The starting design is a nanobody that sits with all three CDR loops against its target, a nuclear transport factor 2 family protein from Actinomycetota. Every structure and effect described here is computed, not measured.

Target sequence: MAEPEIERLLARYCQRCDDGDWEAFAELFAVDARFVVMGRTSEGRAAIRAFLEGSMPPERRGKHLIAQSDVEVDASGDTAFAVTDFTFVAKVDGGYAITSAGRYHDDLRRDAGGEWRFARREIRFL

Starting nanobody: EVQLVESGGGVVQPGGSLRLSCVASRITGGLIDMAWYRQTPGNQRDWLATIAQTGVTTYADSVKGRFTVSRDNAKNTVYLQMNSLRPEDTALYYCRDEFLGYWGQGTLVTVSS

The two are predicted to dock like this:
């Protein structure tokens, strides 16, 4: 079923980004995927990786935590939409703090091999 | 594209105070994580302070207790209040959008006896 595989994709985004596993992170995206934030668009795996890697250097890494996603799979079974709330938790003096929060708006696509990937992710901050 | 303009630099005696401002323009969606850096000739830029989207602040040990970063989201502006200034604080001060990677042009602070 598509929904458990989509939930795994959404979780892997968070973990691979948090770990700086940029090669494996980029594979979560379709080759022609778009990443949209604050009016900027990164197109393709290389551009998406470069943007996220630049915004998430090792000294500023933390944890992306996501809530249950609202997922709708199209009648084809090969495309879907997901809306997911997120928070980012980082280490600070005296403990941990939420340093950002927002919502992901995702277009998802199953490739010919049956693998679900991001076709488009848009971040909207709180 | 986003533009960052720092202001408020100048000449001040040791022990004095200055307040720097960083005004952002051409923004979509407001400011996320913003930071202050400084640079002396021949050296890399040193991180000083960050203010997160949520308002959480962090400071380099060299300025903790003397410098305070704050933000006014309605004006798309970040401030650096610098107190108890020392000659070694003489530098070009930059703000940076840490999420998008944009730098301002810098404002010069000179602390001289």
């Amino acid at each position: 079923m598509a929904e458990p595989e989509i939930e795994r994709l959404l979780a892997r985004y968070c973990q691979r980004c948090d770990d700086g596993d940029w090669e494996a992170f980029a594979e979560l995206f379709a080759v022609d995927a778009r990443f949209v934030v604050m009016g900027r668009t990164s197109e393709g795996r290389a551009a998406i990786r470069a943007f996220l890697e630049g915004s998430m250097p090792p000294e500023r890494r933390g944890k992306h935590l996501i809530a249950q996603s609202d997922v709708e799979v199209d009648a084809s079974g090969d495309t879907a939409f997901a809306v997911t709330d997120f928070t980012f938790v980082a280490k600070v003096d005296g403990g941990y703090a939420i340093t950002s929060a927002g919502r992901y708006h995702d277009d998802l696509r199953r490739d010919a091999g049956g693998e679900w990937r991001f076709a488009r992710r848009e971040i909207r901050f709180l | 594209e986003v533009q960052l303009v720092e202001s408020g630099g100048g000449v001040v005696q040791p022990g004095g105070s200055l307040r720097l401002s960083c005004v952002a323009s051409r923004i979509t969606g407001g400011l996320i994580d913003m930071a202050w850096y400084r640079q002396t000739p021949g050296n890399q830029r040193d991180w000083l302070a960050t203010i997160a989207q949520t308002g959480v602040t962090t400071y380099a040990d060299s300025v903790k207790g003397r410098f305070t970063v704050s933000r006014d989201n309605a004006k798309n502006t970040v401030y650096l209040q610098m107190n108890s200034l020392r000659p070694e604080d003489t530098a070009l001060y930059y703000c940076r959008d840490e999420f998008l990677g944009y730098w301002g042009q810098g404002t010069l602070v000179t602390v001289s006896s």

Numbering runs sequentially along each chain and follows no antibody scheme. In CDR2, Gln53 and Thr54 hydrogen-bond to the backbone of the target strand around Thr99. Ile32 of CDR1 and Phe99 and Leu100 of CDR3 cover a hydrophobic patch formed by the target's Val37, Met38, Phe51 and Phe125. At the margins, binder Tyr102 meets target Arg40, and framework Lys64 forms a salt bridge with target Asp93. This design is the first running best, and each step mutates the running best and is judged against it.

Should I32L/A52L be made, predicted recognition of the target deteriorates sharply. Binder Ile32 originally rests on target Met38 and Phe125, and binder Ala52 on target Thr99. The variant cannot be placed reliably, so there are no new contacts to show which leucine is responsible.

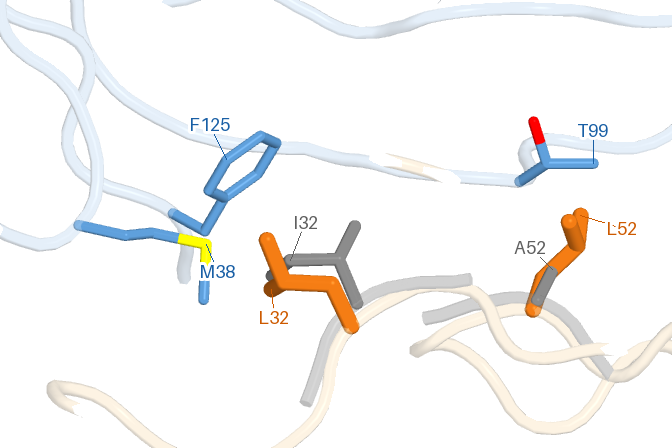
I32L/A52L is laid onto the earlier pose, with old side chains gray, new ones orange, and target Met38, Thr99 and Phe125 blue. Throughout, dashed lines are the polar contacts of just the one model drawn; some don't hold up in repeat predictions, and the text doesn't count them.

With F99Y in place, predicted binding stays about level. The tyrosine keeps the phenylalanine's contacts with target Val37, Phe51, Ser55 and Phe125, losing only Met38. The patch seems to tolerate a hydroxyl on the ring without rewarding it, and the binder keeps Phe99.

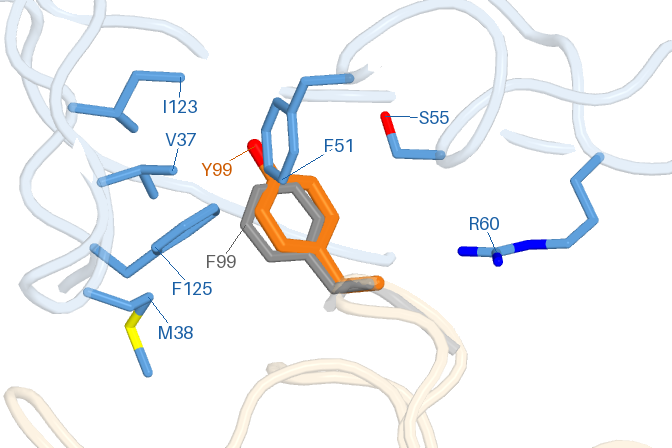
F99Y is shown among target Val37, Met38, Phe51, Ser55 and Phe125.

Introduce I32F/F99P and what you get is a steep decline in predicted binding. Both original side chains lie on target Met38 and Phe125, and no dependable pose emerges for their replacements. Proline removes a broad aromatic surface and constrains CDR3, while phenylalanine may crowd position 32; either could account for the loss.

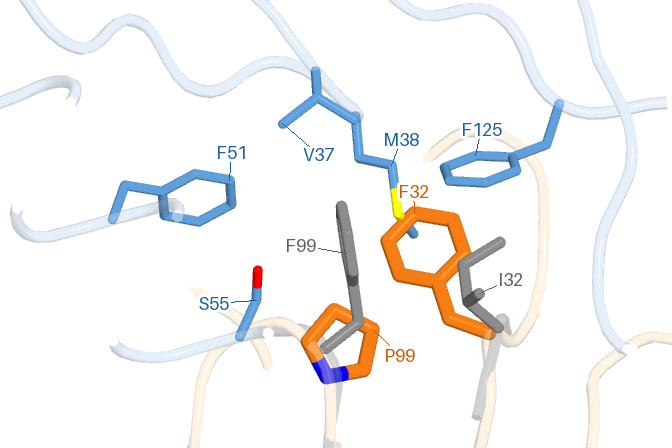
I32F/F99P is overlaid on the earlier pose beside target Val37, Met38, Phe51 and Phe125.

The modelled grip of the A52L/Q53M/L100F variant loosens greatly, and its placement is uncertain. In the running best, binder Ala52 touches target Thr99, binder Leu100 lies against target Met38 and Phe51, and the Gln53 side chain bonds to the backbone of target Ala101 and Leu126. Methionine cannot reproduce those amide hydrogen bonds, a plausible cause that cannot be separated from the other two mutations.

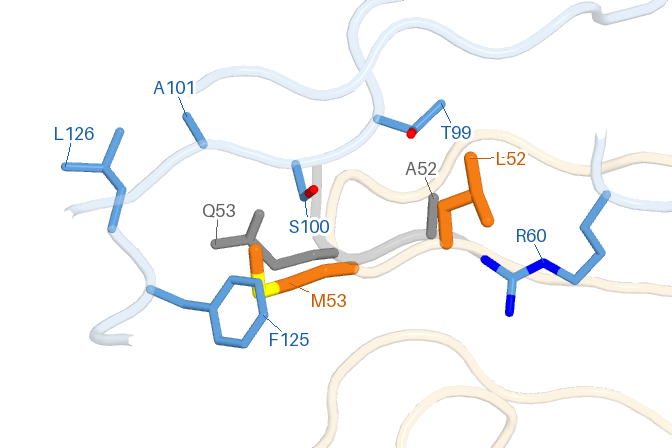
A52L and Q53M appear with target Thr99, Ser100, Ala101 and Leu126.

Should G30T be made, recognition is expected to continue essentially unaltered. Binder Gly30 only grazes target Met38, and threonine merely adds a glancing approach to target Leu126. The new side chain apparently buries too little to matter, and it is not kept.

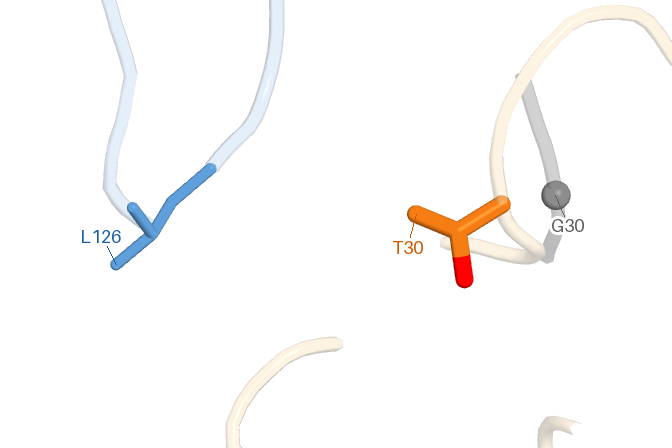
G30T is shown near target Leu126.

With G29L/Q53M/Y102D in place, computed binding falls a long way, leaving no trustworthy pose. Binder Gly29 hardly reaches target Met38, but Gln53 supplies its bonds to the target backbone, and Tyr102 both leans on and bonds to target Arg40. Losing the glutamine amide is again a reasonable suspect, though not an isolated one.

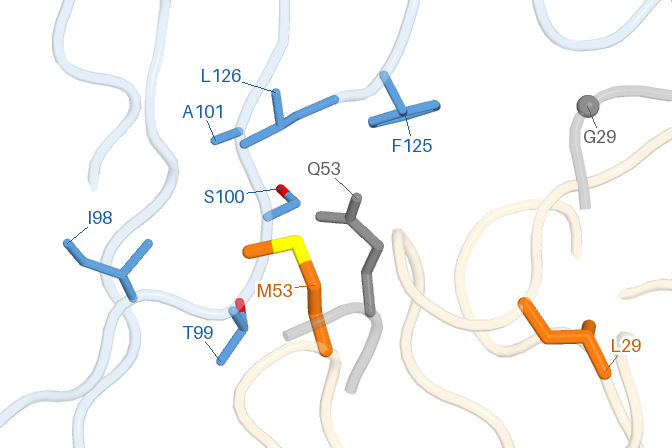
G29L and Q53M appear with target Ile98 through Ala101, Phe125 and Leu126.

Introduce E98Y/Y102E and you get no real shift in predicted binding. Binder Glu98 only skims target Ser55 and Arg60, whereas tyrosine settles against target Pro57 and Arg60. Binder Tyr37 and Trp47 also pick up target Glu59, and binder Val56 reaches target Thr99. In exchange, position 102 lets go of target Arg40 despite its new negative charge, and binder Leu100 leaves target Phe51. Gains and losses seem to cancel, and the running best is unchanged.

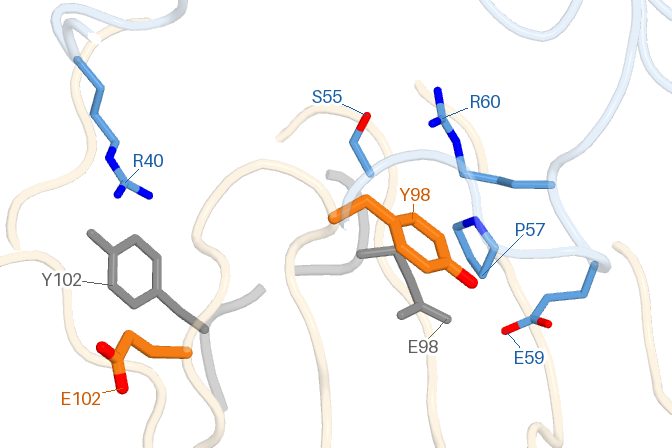
E98Y/Y102E is shown with target Arg40, Pro57, Glu59 and Arg60.

The predicted grip of the T28K/G30R/I32T variant loosens drastically. Beforehand, binder Thr28 lies on target Met38 and Gly39, with Gly30 nearby and Ile32 on the hydrophobic patch; afterwards, no pose is convincing. Two long cationic side chains and a smaller, more polar residue at 32 may together suit this greasy surface poorly.

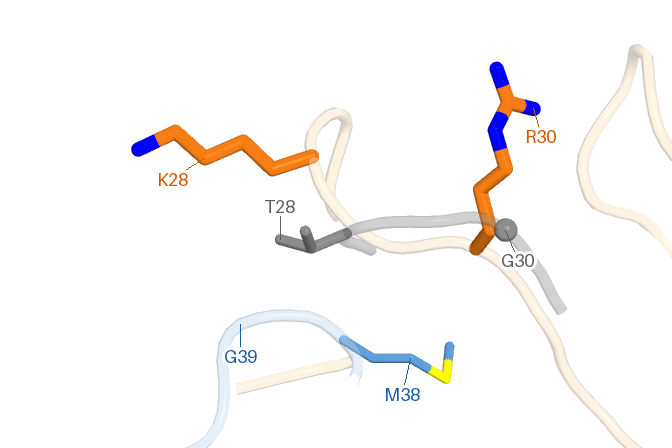
T28K and G30R are superimposed on the earlier pose near target Met38 and Gly39.

Should I32L be made alone, predicted recognition continues much as before. Leucine covers target Met38 and Phe125 just as isoleucine does, so either branching pattern appears acceptable. The loss in the first step therefore points to A52L or to the combination. The starting design remains the running best.

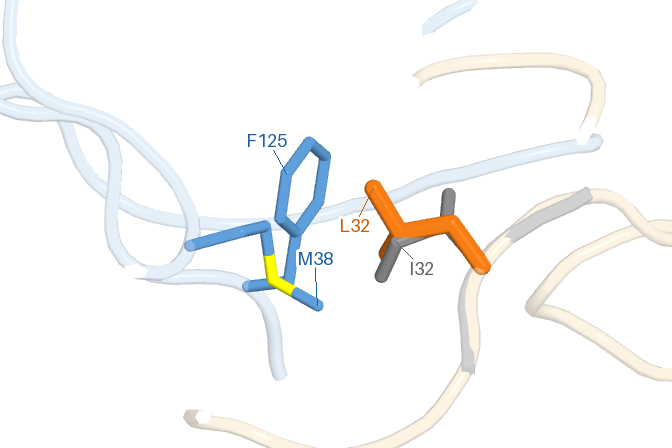
I32L is shown against target Met38 and Phe125.

With A52F in place, predicted binding rises. Alanine reaches only target Thr99, while the phenyl ring spans both Thr99 and Val92, probably burying more nonpolar surface on these strands. Nearby, target Asp93 trades its salt bridge with binder Lys64 for a hydrogen bond with binder Thr58. As a lone mutation, A52F earns the credit, and it joins the running best.

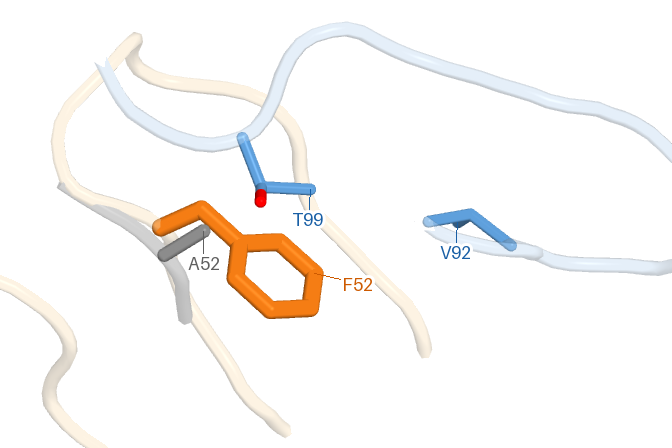
A52F is shown beside target Val92 and Thr99.

Introduce F52L/R96G and the result is a large decline in modelled binding. Glycine removes a potential repulsion between binder Arg96 and target Arg60, but makes no lasting contact itself. The nanobody adopts a different pose, with residue 52 leaving target Val92 and Thr99 for Pro57 and Arg60. The ring may help fix the original orientation, or Arg96 may support the shape of CDR3; this step cannot distinguish the two.

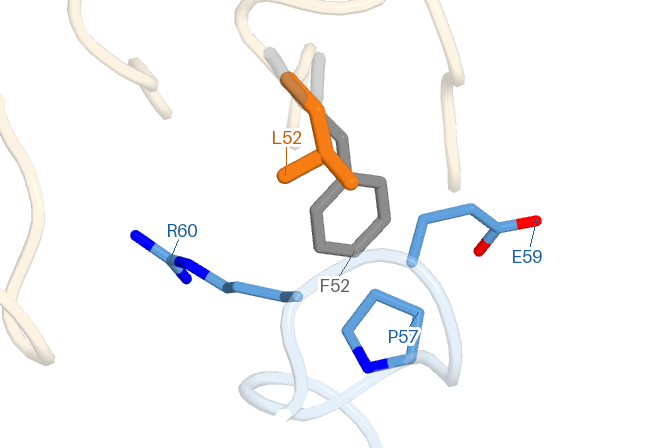
F52L appears with target Pro57, Glu59 and Arg60, the old binder laid onto the new pose.

The computed grip of the G30R/I32L variant loosens severely. Binder Gly30 and Ile32 start beside target Met38, but the variant has no reliable placement. Since I32L alone is tolerated, albeit before A52F, suspicion falls on the bulky, charged arginine at position 30.

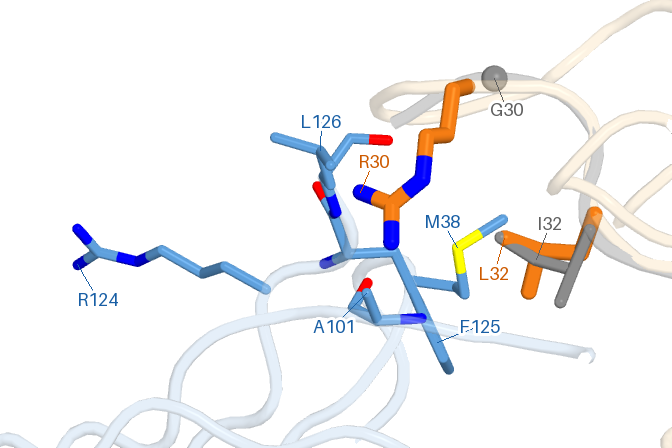
G30R/I32L is laid onto the earlier pose near target Met38, Arg124, Phe125 and Leu126.

Should G30L/T58R be made, recognition is predicted to deteriorate. Leucine, like glycine, scarcely meets target Met38, and binder Thr28 and Leu100 both lose their hold on that methionine. Arginine keeps threonine's contact with target Val92 but drops the hydrogen bond to target Asp93, which returns to binder Lys64. Thinner coverage of Met38 may explain the decline, and neither mutation is retained from this step.

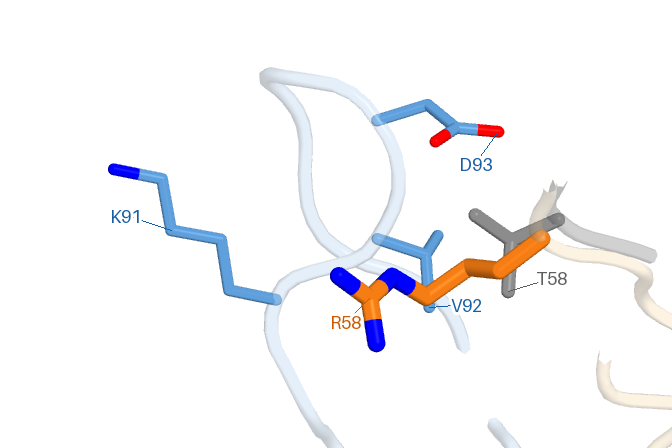
T58R is shown with target Lys91, Val92 and Asp93.

With G30P/G101Q in place, modelled binding rises. Where binder Gly101 makes no stable contact, glutamine bonds to the backbone of target Phe51 and rests on Gly54 in the target helix. Proline only brushes target Met38, Phe125 and Leu126, though it may stiffen CDR1. Binder Glu98 also settles on target Arg60 and the Leu100 backbone bonds to target Arg40, while binder Phe99 leaves target Met38. The glutamine offers the more visible explanation, but the pair is not separated, and both enter the running best.

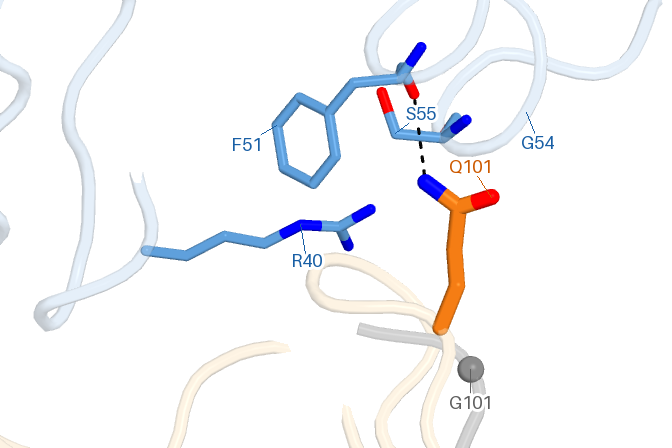
G101Q is shown with target Arg40, Phe51, Gly54 and Ser55.

Introduce L31I/T58R/Y59T and what you get is an improvement in predicted binding. Binder Tyr59 has no steady partner, whereas threonine engages target Asp93 through both backbone and side chain. Binder Thr57 adds a backbone hydrogen bond to that aspartate, and Lys64 regains its salt bridge. Residue 58 gives up Asp93 and, as arginine, lies along target Val92 and bonds to the backbone of target Glu59. Binder Val56 gains target Thr99, binder Leu100 loses target Phe51, and residue 31 makes no sustained contact in either form. T58R may fare better in this company because its neighbours take over Asp93. All three mutations are carried forward.

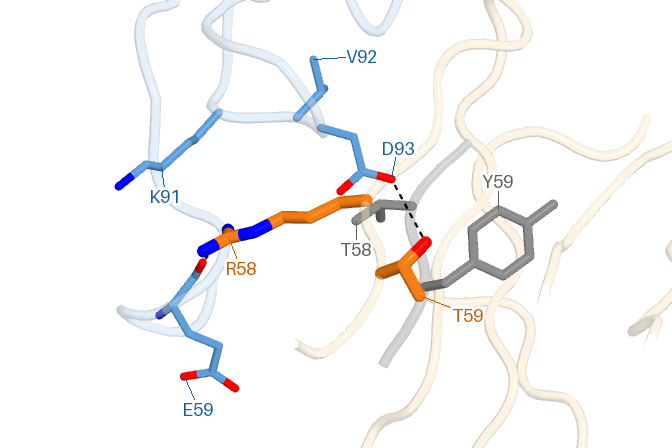
T58R and Y59T appear with target Glu59, Lys91, Val92 and Asp93.

The predicted grip of the Q53V/Q101E variant loosens greatly. Valine retains only the contact with target Ser100, losing Phe125 and the bonds to Thr99, Ala101 and Leu126, and binder Thr54 loses its backbone pairing with target Thr99 too. Glutamate stays on target Gly54 and switches its hydrogen bond from Phe51 to Ser55, while binder Leu100 regains target Phe51. The unravelling of CDR2 from the target strand looks the likelier cause.

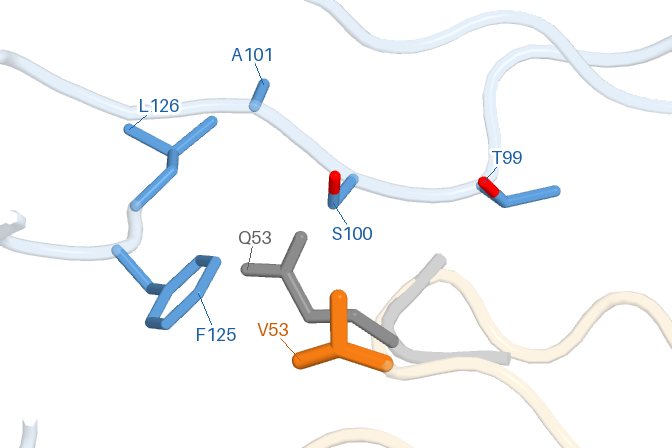
Q53V is shown with target Thr99, Ser100, Ala101, Phe125 and Leu126.

Should Q53K/F99L be made, computed recognition deteriorates steeply. Of glutamine's contacts, lysine keeps only the bond to target Leu126, and leucine reaches target Val37 and Phe125 but falls short of Phe51 and Ser55. Binder Ile27 and Thr28 slip off target Met38, binder Thr54 loses its bond to target Ile98, and binder Arg58 nears the like-charged target Lys91. New contacts from binder Asp33 and Trp47 to target Arg60 and Glu59 evidently do not compensate for weakening two anchors at once.

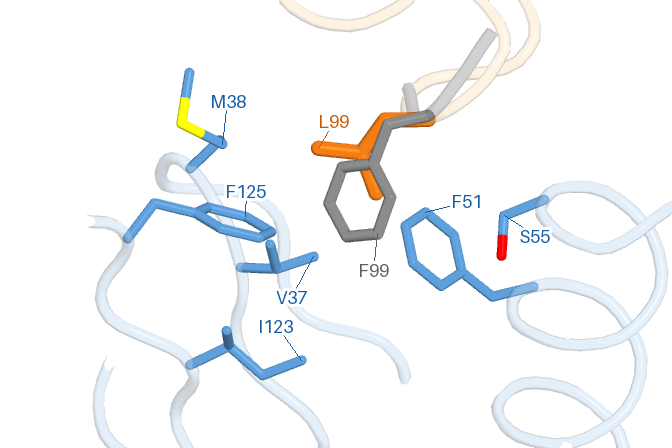
F99L is shown among target Val37, Met38, Phe51, Ser55 and Phe125.

The overall best design is G30P/L31I/A52F/T58R/Y59T/G101Q. It has a confidently modelled interface and is predicted to bind far better than the start.

Final nanobody: EVQLVESGGGVVQPGGSLRLSCVASRITGPIIDMAWYRQTPGNQRDWLATIFQTGVTRTADSVKGRFTVSRDNAKNTVYLQMNSLRPEDTALYYCRDEFLQYWGQGTLVTVSS

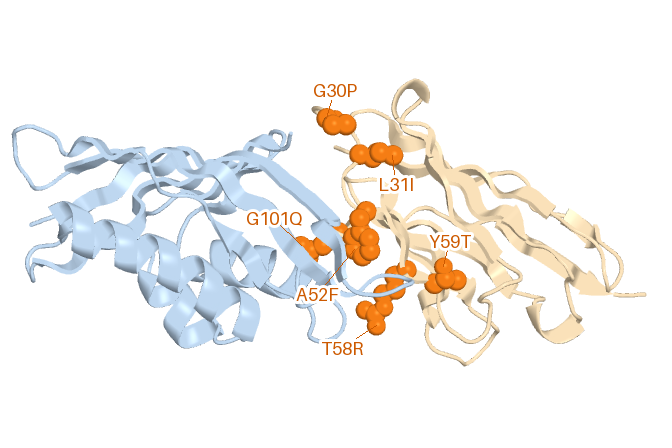
The whole final complex shows the target in pale blue and the binder in pale orange, with side chains that differ from the start as orange spheres.

The predictions favor a binder whose CDR2 is fastened to the target strand around Thr99. That calls for glutamine at binder position 53, with an amide that reaches the target backbone, supported by Thr54 and by an aromatic ring at 52 covering target Val92 and Thr99. They also favor a polar network around target Asp93, supplied by binder Thr57, Thr59 and Lys64, with Arg58 useful or at least tolerated in that setting. The hydrophobic patch suits isoleucine or leucine at binder position 32 and phenylalanine or tyrosine at 99, with CDR1 and Leu100 covering target Met38. Binder Gln101, favored together with Pro30, extends the interface along the target helix.

The predictions discourage replacing binder Gln53, removing the ring at 99, and placing leucine at 52 or arginine at 30. Every variant with one of these changes is predicted to bind far worse, although each carries other mutations too, so these warnings rest on recurring patterns and not on isolated tests.